# Antibody Fv mutations against an HTH hxlR-type domain-containing protein

The target is a bacterial HTH hxlR-type domain-containing protein: MFVLGAAMNITMQPNEGLAITESDSVHEHAHCRAMGYILDRIADKWTIMAVGALSHGPMRFNEIMRKIGGVSHRMLTLTLRSLEREGLVTRTAFATIPPKVVYDLTDRGRSLLDPLTALSDWAHENRAAMEVDRARYDREQGTPSK

The starting Fv, with its heavy chain (HC) and light chain (LC) each numbered sequentially: VH: QVQLQESGPGLVKPSETLSLTCTVSGFSVSRYAWHWVRQAPGKGLEWLGVIYVSRRTYYNTPFTSRLTISVDTSKNQFSLKLSSVTAADTAVYYCARDESGALDHWGQGTLVTVSS VL: EIVLTQSPDFQSVTPKEKVTITCRASQSVSRFLHWYQQKPDQSPKLLIKHATRLASGIPSRFSGSGSGTDFTLTINSLEAEDAATYYCQQGLSRPPTFGQGTKLEIK

Predicted starting complex, target first:
Amino acid sequence: MFVLGAAMNITMQPNEGLAITESDSVHEHAHCRAMGYILDRIADKWTIMAVGALSHGPMRFNEIMRKIGGVSHRMLTLTLRSLEREGLVTRTAFATIPPKVVYDLTDRGRSLLDPLTALSDWAHENRAAMEVDRARYDREQGTPSK
Amino acid sequence: QVQLQESGPGLVKPSETLSLTCTVSGFSVSRYAWHWVRQAPGKGLEWLGVIYVSRRTYYNTPFTSRLTISVDTSKNQFSLKLSSVTAADTAVYYCARDESGALDHWGQGTLVTVSS
Amino acid sequence: EIVLTQSPDFQSVTPKEKVTITCRASQSVSRFLHWYQQKPDQSPKLLIKHATRLASGIPSRFSGSGSGTDFTLTINSLEAEDAATYYCQQGLSRPPTFGQGTKLEIK
Repeated sequence: MFVLGAAMNITMQPNEGLAITESDSVHEHAHCRAMGYILDRIADKWTIMAVGALSHGPMRFNEIMRKIGGVSHRMLTLTLRSLEREGLVTRTAFATIPPKVVYDLTDRGRSLLDPLTALSDWAHENRAAMEVDRARYDREQGTPSK
Repeated sequence: QVQLQESGPGLVKPSETLSLTCTVSGFSVSRYAWHWVRQAPGKGLEWLGVIYVSRRTYYNTPFTSRLTISVDTSKNQFSLKLSSVTAADTAVYYCARDESGALDHWGQGTLVTVSS
Repeated sequence: EIVLTQSPDFQSVTPKEKVTITCRASQSVSRFLHWYQQKPDQSPKLLIKHATRLASGIPSRFSGSGSGTDFTLTINSLEAEDAATYYCQQGLSRPPTFGQGTKLEIK
């Protein structure tokens, strides 16, 4: 079962005391599934990179694509659409000549930068040690390193 | 080392345009968003506006008709113009770098006095 | 627009004592609350970013806490050089806003 400390303030409705063990398990699994759906949508590579690019301010599609590097037009389109659907990004079309479309983080989208920065800092601090440990594990399991 | 320095006239006449430049050294002006903040004598900090990497700007509501912020990448500078100034615009003006919503580097500040 | 209210406006403190300054936001700013120190005739200096993270070069006697709407800056064992005005600032919602400031003086 998956549980995040900050997410634990989600209120769950208990059954009326019947089958307490089953009721507790159902509520814990429902909470973990809800958190899992959210994490699935925000933890993918292109979502993280698009949010990171937009942390530098509002940008047009091609500016985001250039900032990220290595993302296809199709993948970025899907990513930005998903972010807009979750209320993490706004898409604003300006009636200019030529028309301009600008993407920007919402306040909710910007609030995601704090946990993402913390995770990035952790990864930087631990990368070398993890590479050593992975190589040792692979060697002890007879798996080629790489 | 990122360093920021404001420059411009210290005295501006009422109804004229206040014009300031922030010179950035140690880092490319193109990579960050940049803010202007001011402080009237004896008063608190007042946010004026920001220019983003995309060159889109946002100005604080009281200044939307009078304020222009721009970037000159060839000189590694960004600038502020505030039109139609009055004595209420007398303040120390600061430029600052945006880092994820915090202002992690500030210029030394320059006092601009609006007086006839 | 998010209003930040600091408390107290002014405090006279003895060296070596613990000092606490609060900042209350009119709506949640998550952890996007930053603290600045401004000494007389100087520009502001970032002390704490994202509620709890010490900025580079800042002594460990400074610490921050809070999330959402209620935030605290703490100075453990105040030093004479800490006499200054302290500002909180939210960077989540546009426009960014500052608290009114808290002036600390040394007795």

All structures and outcomes here are computed predictions, not measurements, and real binding may differ.

## Step 1: LC S93R

Problem: How does arginine in place of this CDR-L3 serine compare with the starting design, the first incumbent?

Solution: LC S93R is predicted to impair binding. The serine hydrogen-bonds to target D107. Arginine could in principle pair with that acid, but the variant has no reliable pose. The long side chain may fit poorly where a short one suffices.

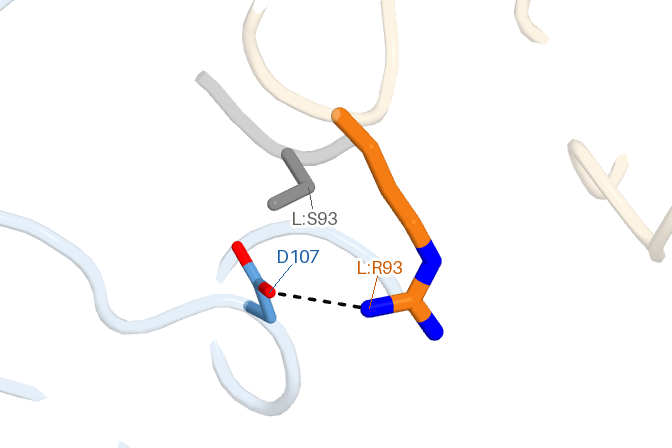
LC S93R beside target D107, with the old side chain gray, the new one orange and target residues blue. Each close-up shows one of several predicted models, with close polar atoms joined by dashes; some don't hold up in repeat predictions, and the text doesn't count them.

## Step 2: HC V53A

Problem: What follows from trimming this CDR-H2 valine to alanine?

Solution: HC V53A is a poorer predicted binder and is dropped. The valine only grazes target H56, and the variant cannot be placed with confidence, so contacts explain little. The branched side chain may help shape the loop.

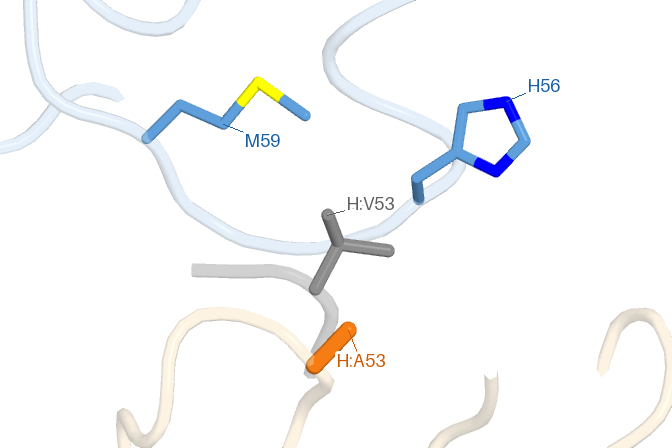
HC V53A with target H56 and M59.

## Step 3: HC Y52A

Problem: What happens when the neighbouring CDR-H2 tyrosine becomes alanine?

Solution: HC Y52A is expected to reduce affinity, so the incumbent stays. The tyrosine lies against target loop residues G57 and P58. The variant's pose is uncertain, but glycine and proline make good partners for a flat ring, and a methyl group probably cannot cover them.

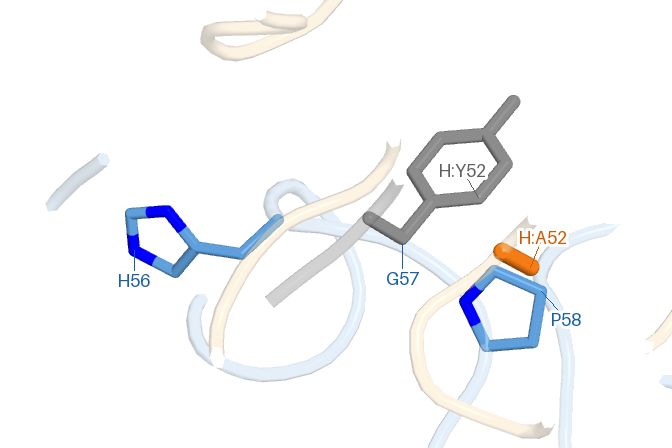
HC Y52A with target H56, G57 and P58.

## Step 4: HC R31E + LC R94Y

Problem: How does the design fare when arginines in CDR-H1 and CDR-L3 become glutamate and tyrosine?

Solution: The pair is inferior by the score and is set aside. HC R31 has no stable contact, while LC R94 forms a salt bridge with target D104, despite lying near the positive target R110. No trustworthy pose emerges. Losing the bridge is a plausible cause, though neither mutation is tested alone.

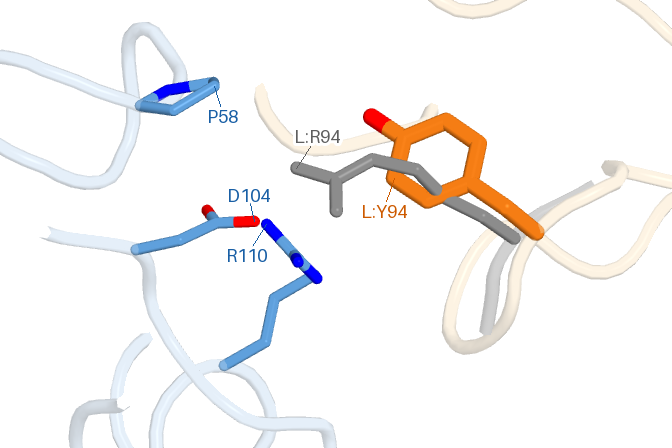
LC R94Y, laid onto the earlier design's pose, with target P58, D104 and R110.

## Step 5: HC R31D

Problem: What does aspartate at this CDR-H1 position do by itself?

Solution: HC R31D is predicted to improve binding and gives the new incumbent. Where arginine makes no lasting contact, aspartate brushes target H56, and HC V53 gains a backbone-to-backbone hydrogen bond with that histidine. The benefit may be indirect, with a shorter, acidic residue letting the HC loops settle against the target.

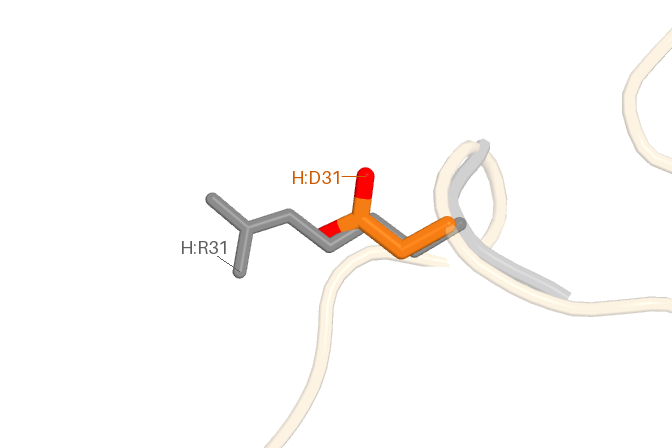
HC R31D, with no target residue near enough to be drawn.

## Step 6: HC A33R + LC S93H

Problem: What is the effect of arginine in CDR-H1 together with histidine in CDR-L3?

Solution: This variant is expected to be a far weaker binder and is dropped. In the incumbent, HC A33 lightly touches target H56 and LC S93 hydrogen-bonds to target D107. Both replacements are bulkier and could crowd the interface, but no dependable pose is available, and their effects cannot be separated.

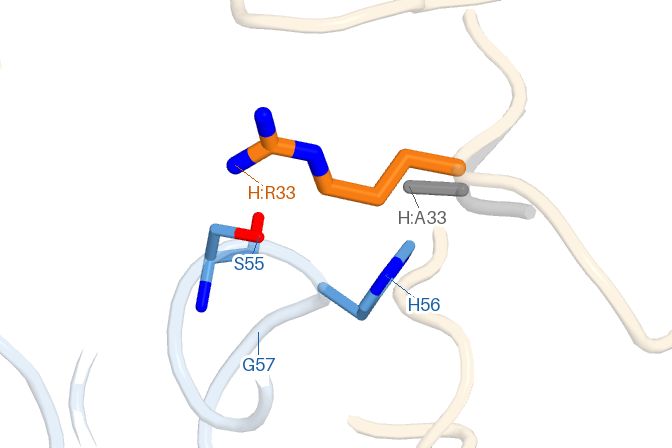
HC A33R, laid onto the earlier design's pose, with target S55, H56 and G57.

## Step 7: LC R31Y

Problem: How does tyrosine compare with arginine at this CDR-L1 position?

Solution: LC R31Y is expected to reduce affinity sharply, so arginine stays. It rests against target D114 and forms a salt bridge with it. The variant's placement is unresolved, but a neutral ring cannot supply that charge pairing, which likely accounts for the loss.

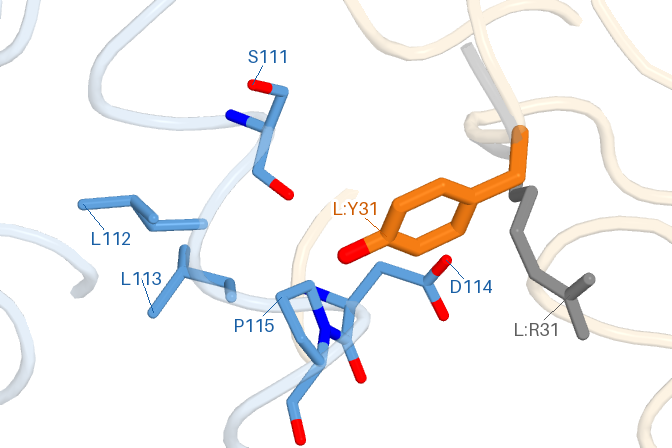
LC R31Y, laid onto the earlier design's pose, with target S111 through P115.

## Step 8: HC S100L

Problem: What comes of exchanging this CDR-H3 serine for leucine?

Solution: HC S100L is a better predicted binder and becomes the incumbent. Serine has no consistent partner, whereas leucine just reaches target S55, R110, L113 and T117. These contacts are light, but the larger nonpolar side chain probably begins to cover this helical surface.

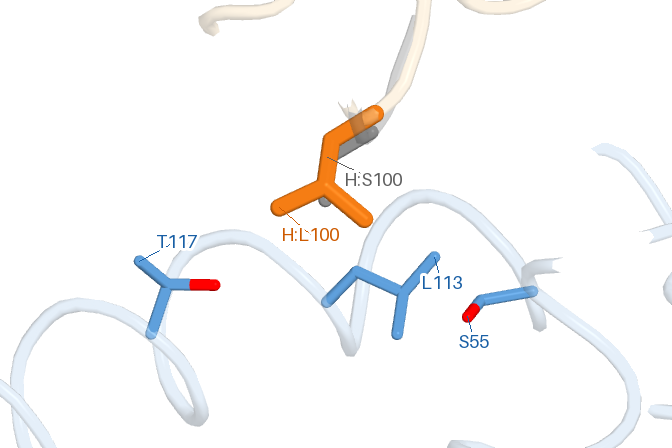
HC S100L with target S55, L113 and T117.

## Step 9: HC E99Y + LC F32L

Problem: What happens when CDR-H3 gains an aromatic ring and CDR-L1 loses one?

Solution: The pair is expected to enhance affinity greatly, and both mutations are carried forward. HC E99 has no steady contact, but tyrosine hydrogen-bonds to target S120. LC F32 sits against target S111 and D114, while leucine meets R110, S111 and L113.

Elsewhere, the HC D31 backbone gains a hydrogen bond to target K67, HC Y32 settles on target H56, and HC V53 meets target M59. This suggests a broadly closer fit, though neither mutation can take sole credit.

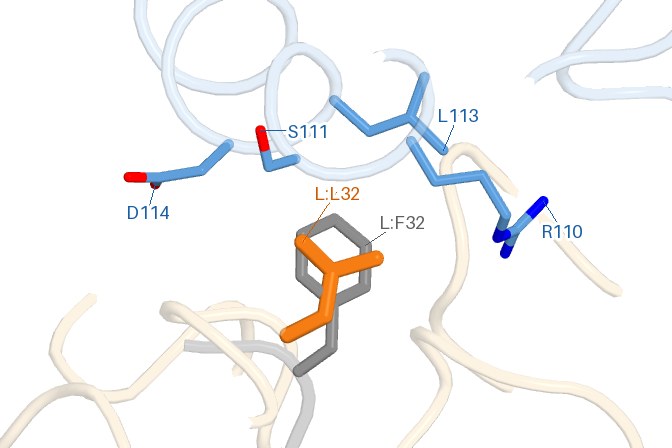
LC F32L with target R110, S111, L113 and D114.

## Step 10: HC R56K

Problem: How does lysine compare with arginine at this CDR-H2 position?

Solution: HC R56K leaves predicted binding about the same, and the incumbent stays. Arginine hydrogen-bonds to the target P58 backbone, pairs with target E63 and leans on target V102, near the like charge of target R60. Lysine lies against target P58 and V102, near the target's positive R60 and K100. The contacts do not explain why losing the polar bonds costs so little.

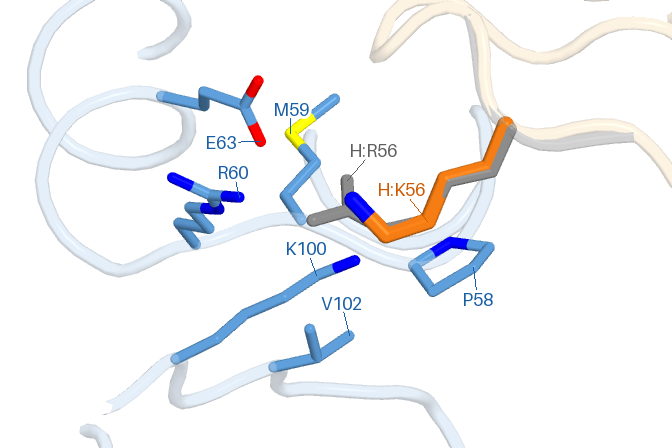
HC R56K with target P58, R60, E63, K100 and V102.

## Step 11: HC R56E + HC L100F

Problem: What results from a charge reversal in CDR-H2 plus phenylalanine in CDR-H3?

Solution: The combination is predicted to impair binding and is not kept. HC E56 trades the arginine's contacts for a salt bridge with target K100. HC F100 keeps the leucine's current contacts with target L116 and T117 and adds S55, L113 and S120. Meanwhile, LC R94 comes near the positive target R110. That repulsion, the lost arginine contacts or the ring's bulk could each outweigh the gains.

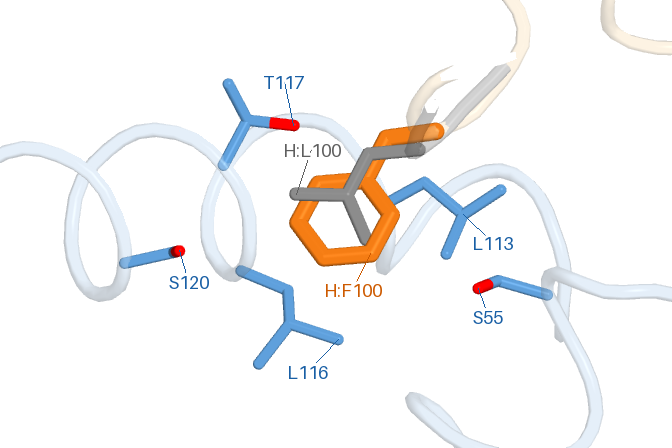
HC L100F with target S55, L113, L116, T117 and S120.

## Step 12: HC Y52R + HC L100V

Problem: How does the design respond to arginine in CDR-H2 and valine in CDR-H3?

Solution: It is far inferior by the score, and the incumbent stands. HC Y52 covers target H56, G57 and P58, and HC L100 covers target L116 and T117. The variant lacks a credible pose. Both patches may suffer, one losing its ring and the other its reach.

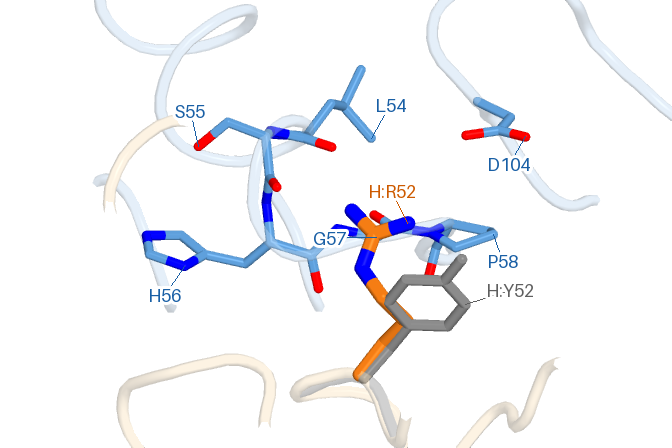
HC Y52R, laid onto the earlier design's pose, with target L54 through P58 and D104.

## Step 13: HC Y32N

Problem: What does replacing this CDR-H1 tyrosine with asparagine do?

Solution: HC Y32N is roughly equivalent by the score and is not adopted. Tyrosine rests on target H56, which asparagine only skims, so this ring contact appears to contribute little.

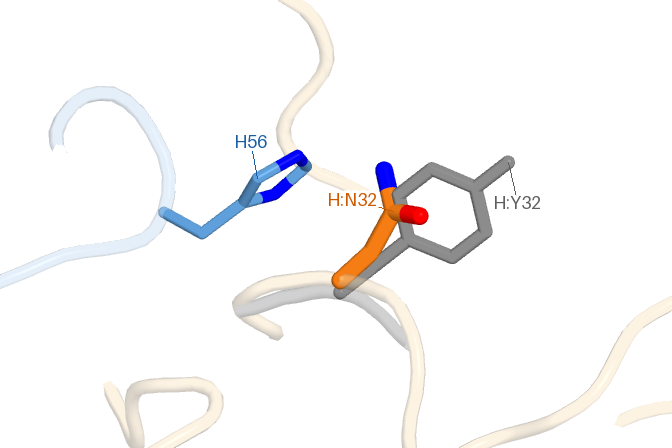
HC Y32N with target H56.

## Step 14: LC L32F + LC S93R

Problem: What is the effect of returning phenylalanine to CDR-L1 while placing arginine in CDR-L3?

Solution: The variant is expected to be a weaker binder and is dropped. LC F32 keeps the leucine's contacts with target R110 and L113 but loses S111. LC R93 replaces the serine's hydrogen bond to target D107 with packing and a salt bridge, and LC R53 gains a hydrogen bond to the target D114 backbone. The new bonds apparently do not compensate for a poorer fit. LC S93R is unfavourable alone in step 1, but either mutation could contribute here.

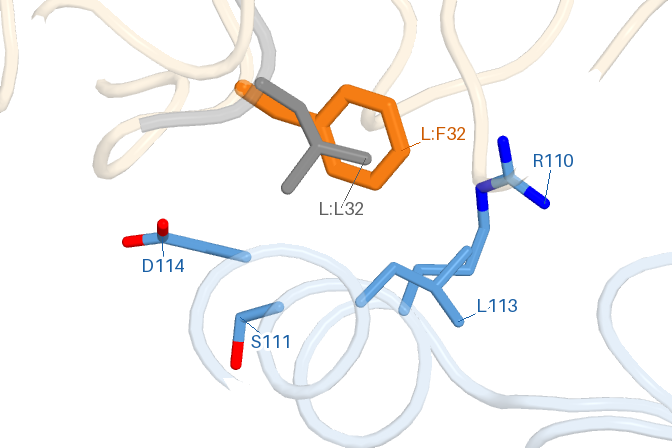
LC L32F with target R110, S111, L113 and D114.

## The final design: HC R31D + HC E99Y + HC S100L + LC F32L

The incumbent from step 9 is the best overall, a far better predicted binder than the start, with a confidently modelled interface: VH: QVQLQESGPGLVKPSETLSLTCTVSGFSVSDYAWHWVRQAPGKGLEWLGVIYVSRRTYYNTPFTSRLTISVDTSKNQFSLKLSSVTAADTAVYYCARDYLGALDHWGQGTLVTVSS VL: EIVLTQSPDFQSVTPKEKVTITCRASQSVSRLLHWYQQKPDQSPKLLIKHATRLASGIPSRFSGSGSGTDFTLTINSLEAEDAATYYCQQGLSRPPTFGQGTKLEIK

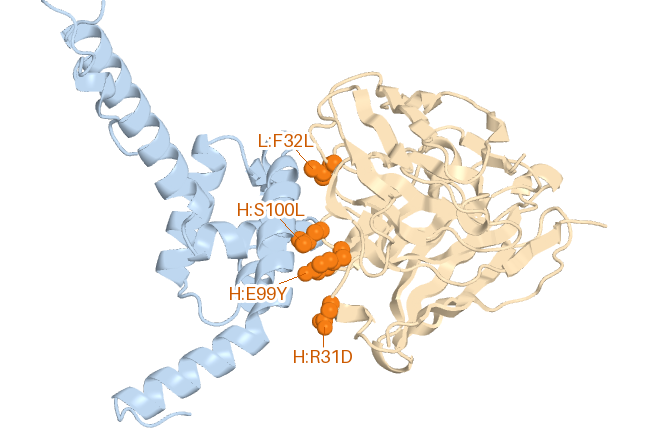
The whole final complex, target pale blue and binder pale orange, with side chains that differ from the start as orange spheres.

## What this target wants

At target H56 through M59, the predictions favor an aromatic ring at HC 52 and valine over alanine at HC 53. Nearby, they prefer aspartate to arginine at HC 31.

Along the target's helical stretch from R110 to S120, they favor leucine at HC 100 and, as a pair, tyrosine at HC 99 with leucine at LC 32. The target's acids take polar LC partners: LC R31 and R53 meet D114, LC R94 meets D104, LC K49 meets D121, and the small LC S93 hydrogen-bonds to D107.

HC R56K and HC Y32N are tolerated. The predictions argue against removing the HC Y52 ring, replacing LC R31 with tyrosine or enlarging LC S93, and they do not reliably reward a variant just for adding contacts.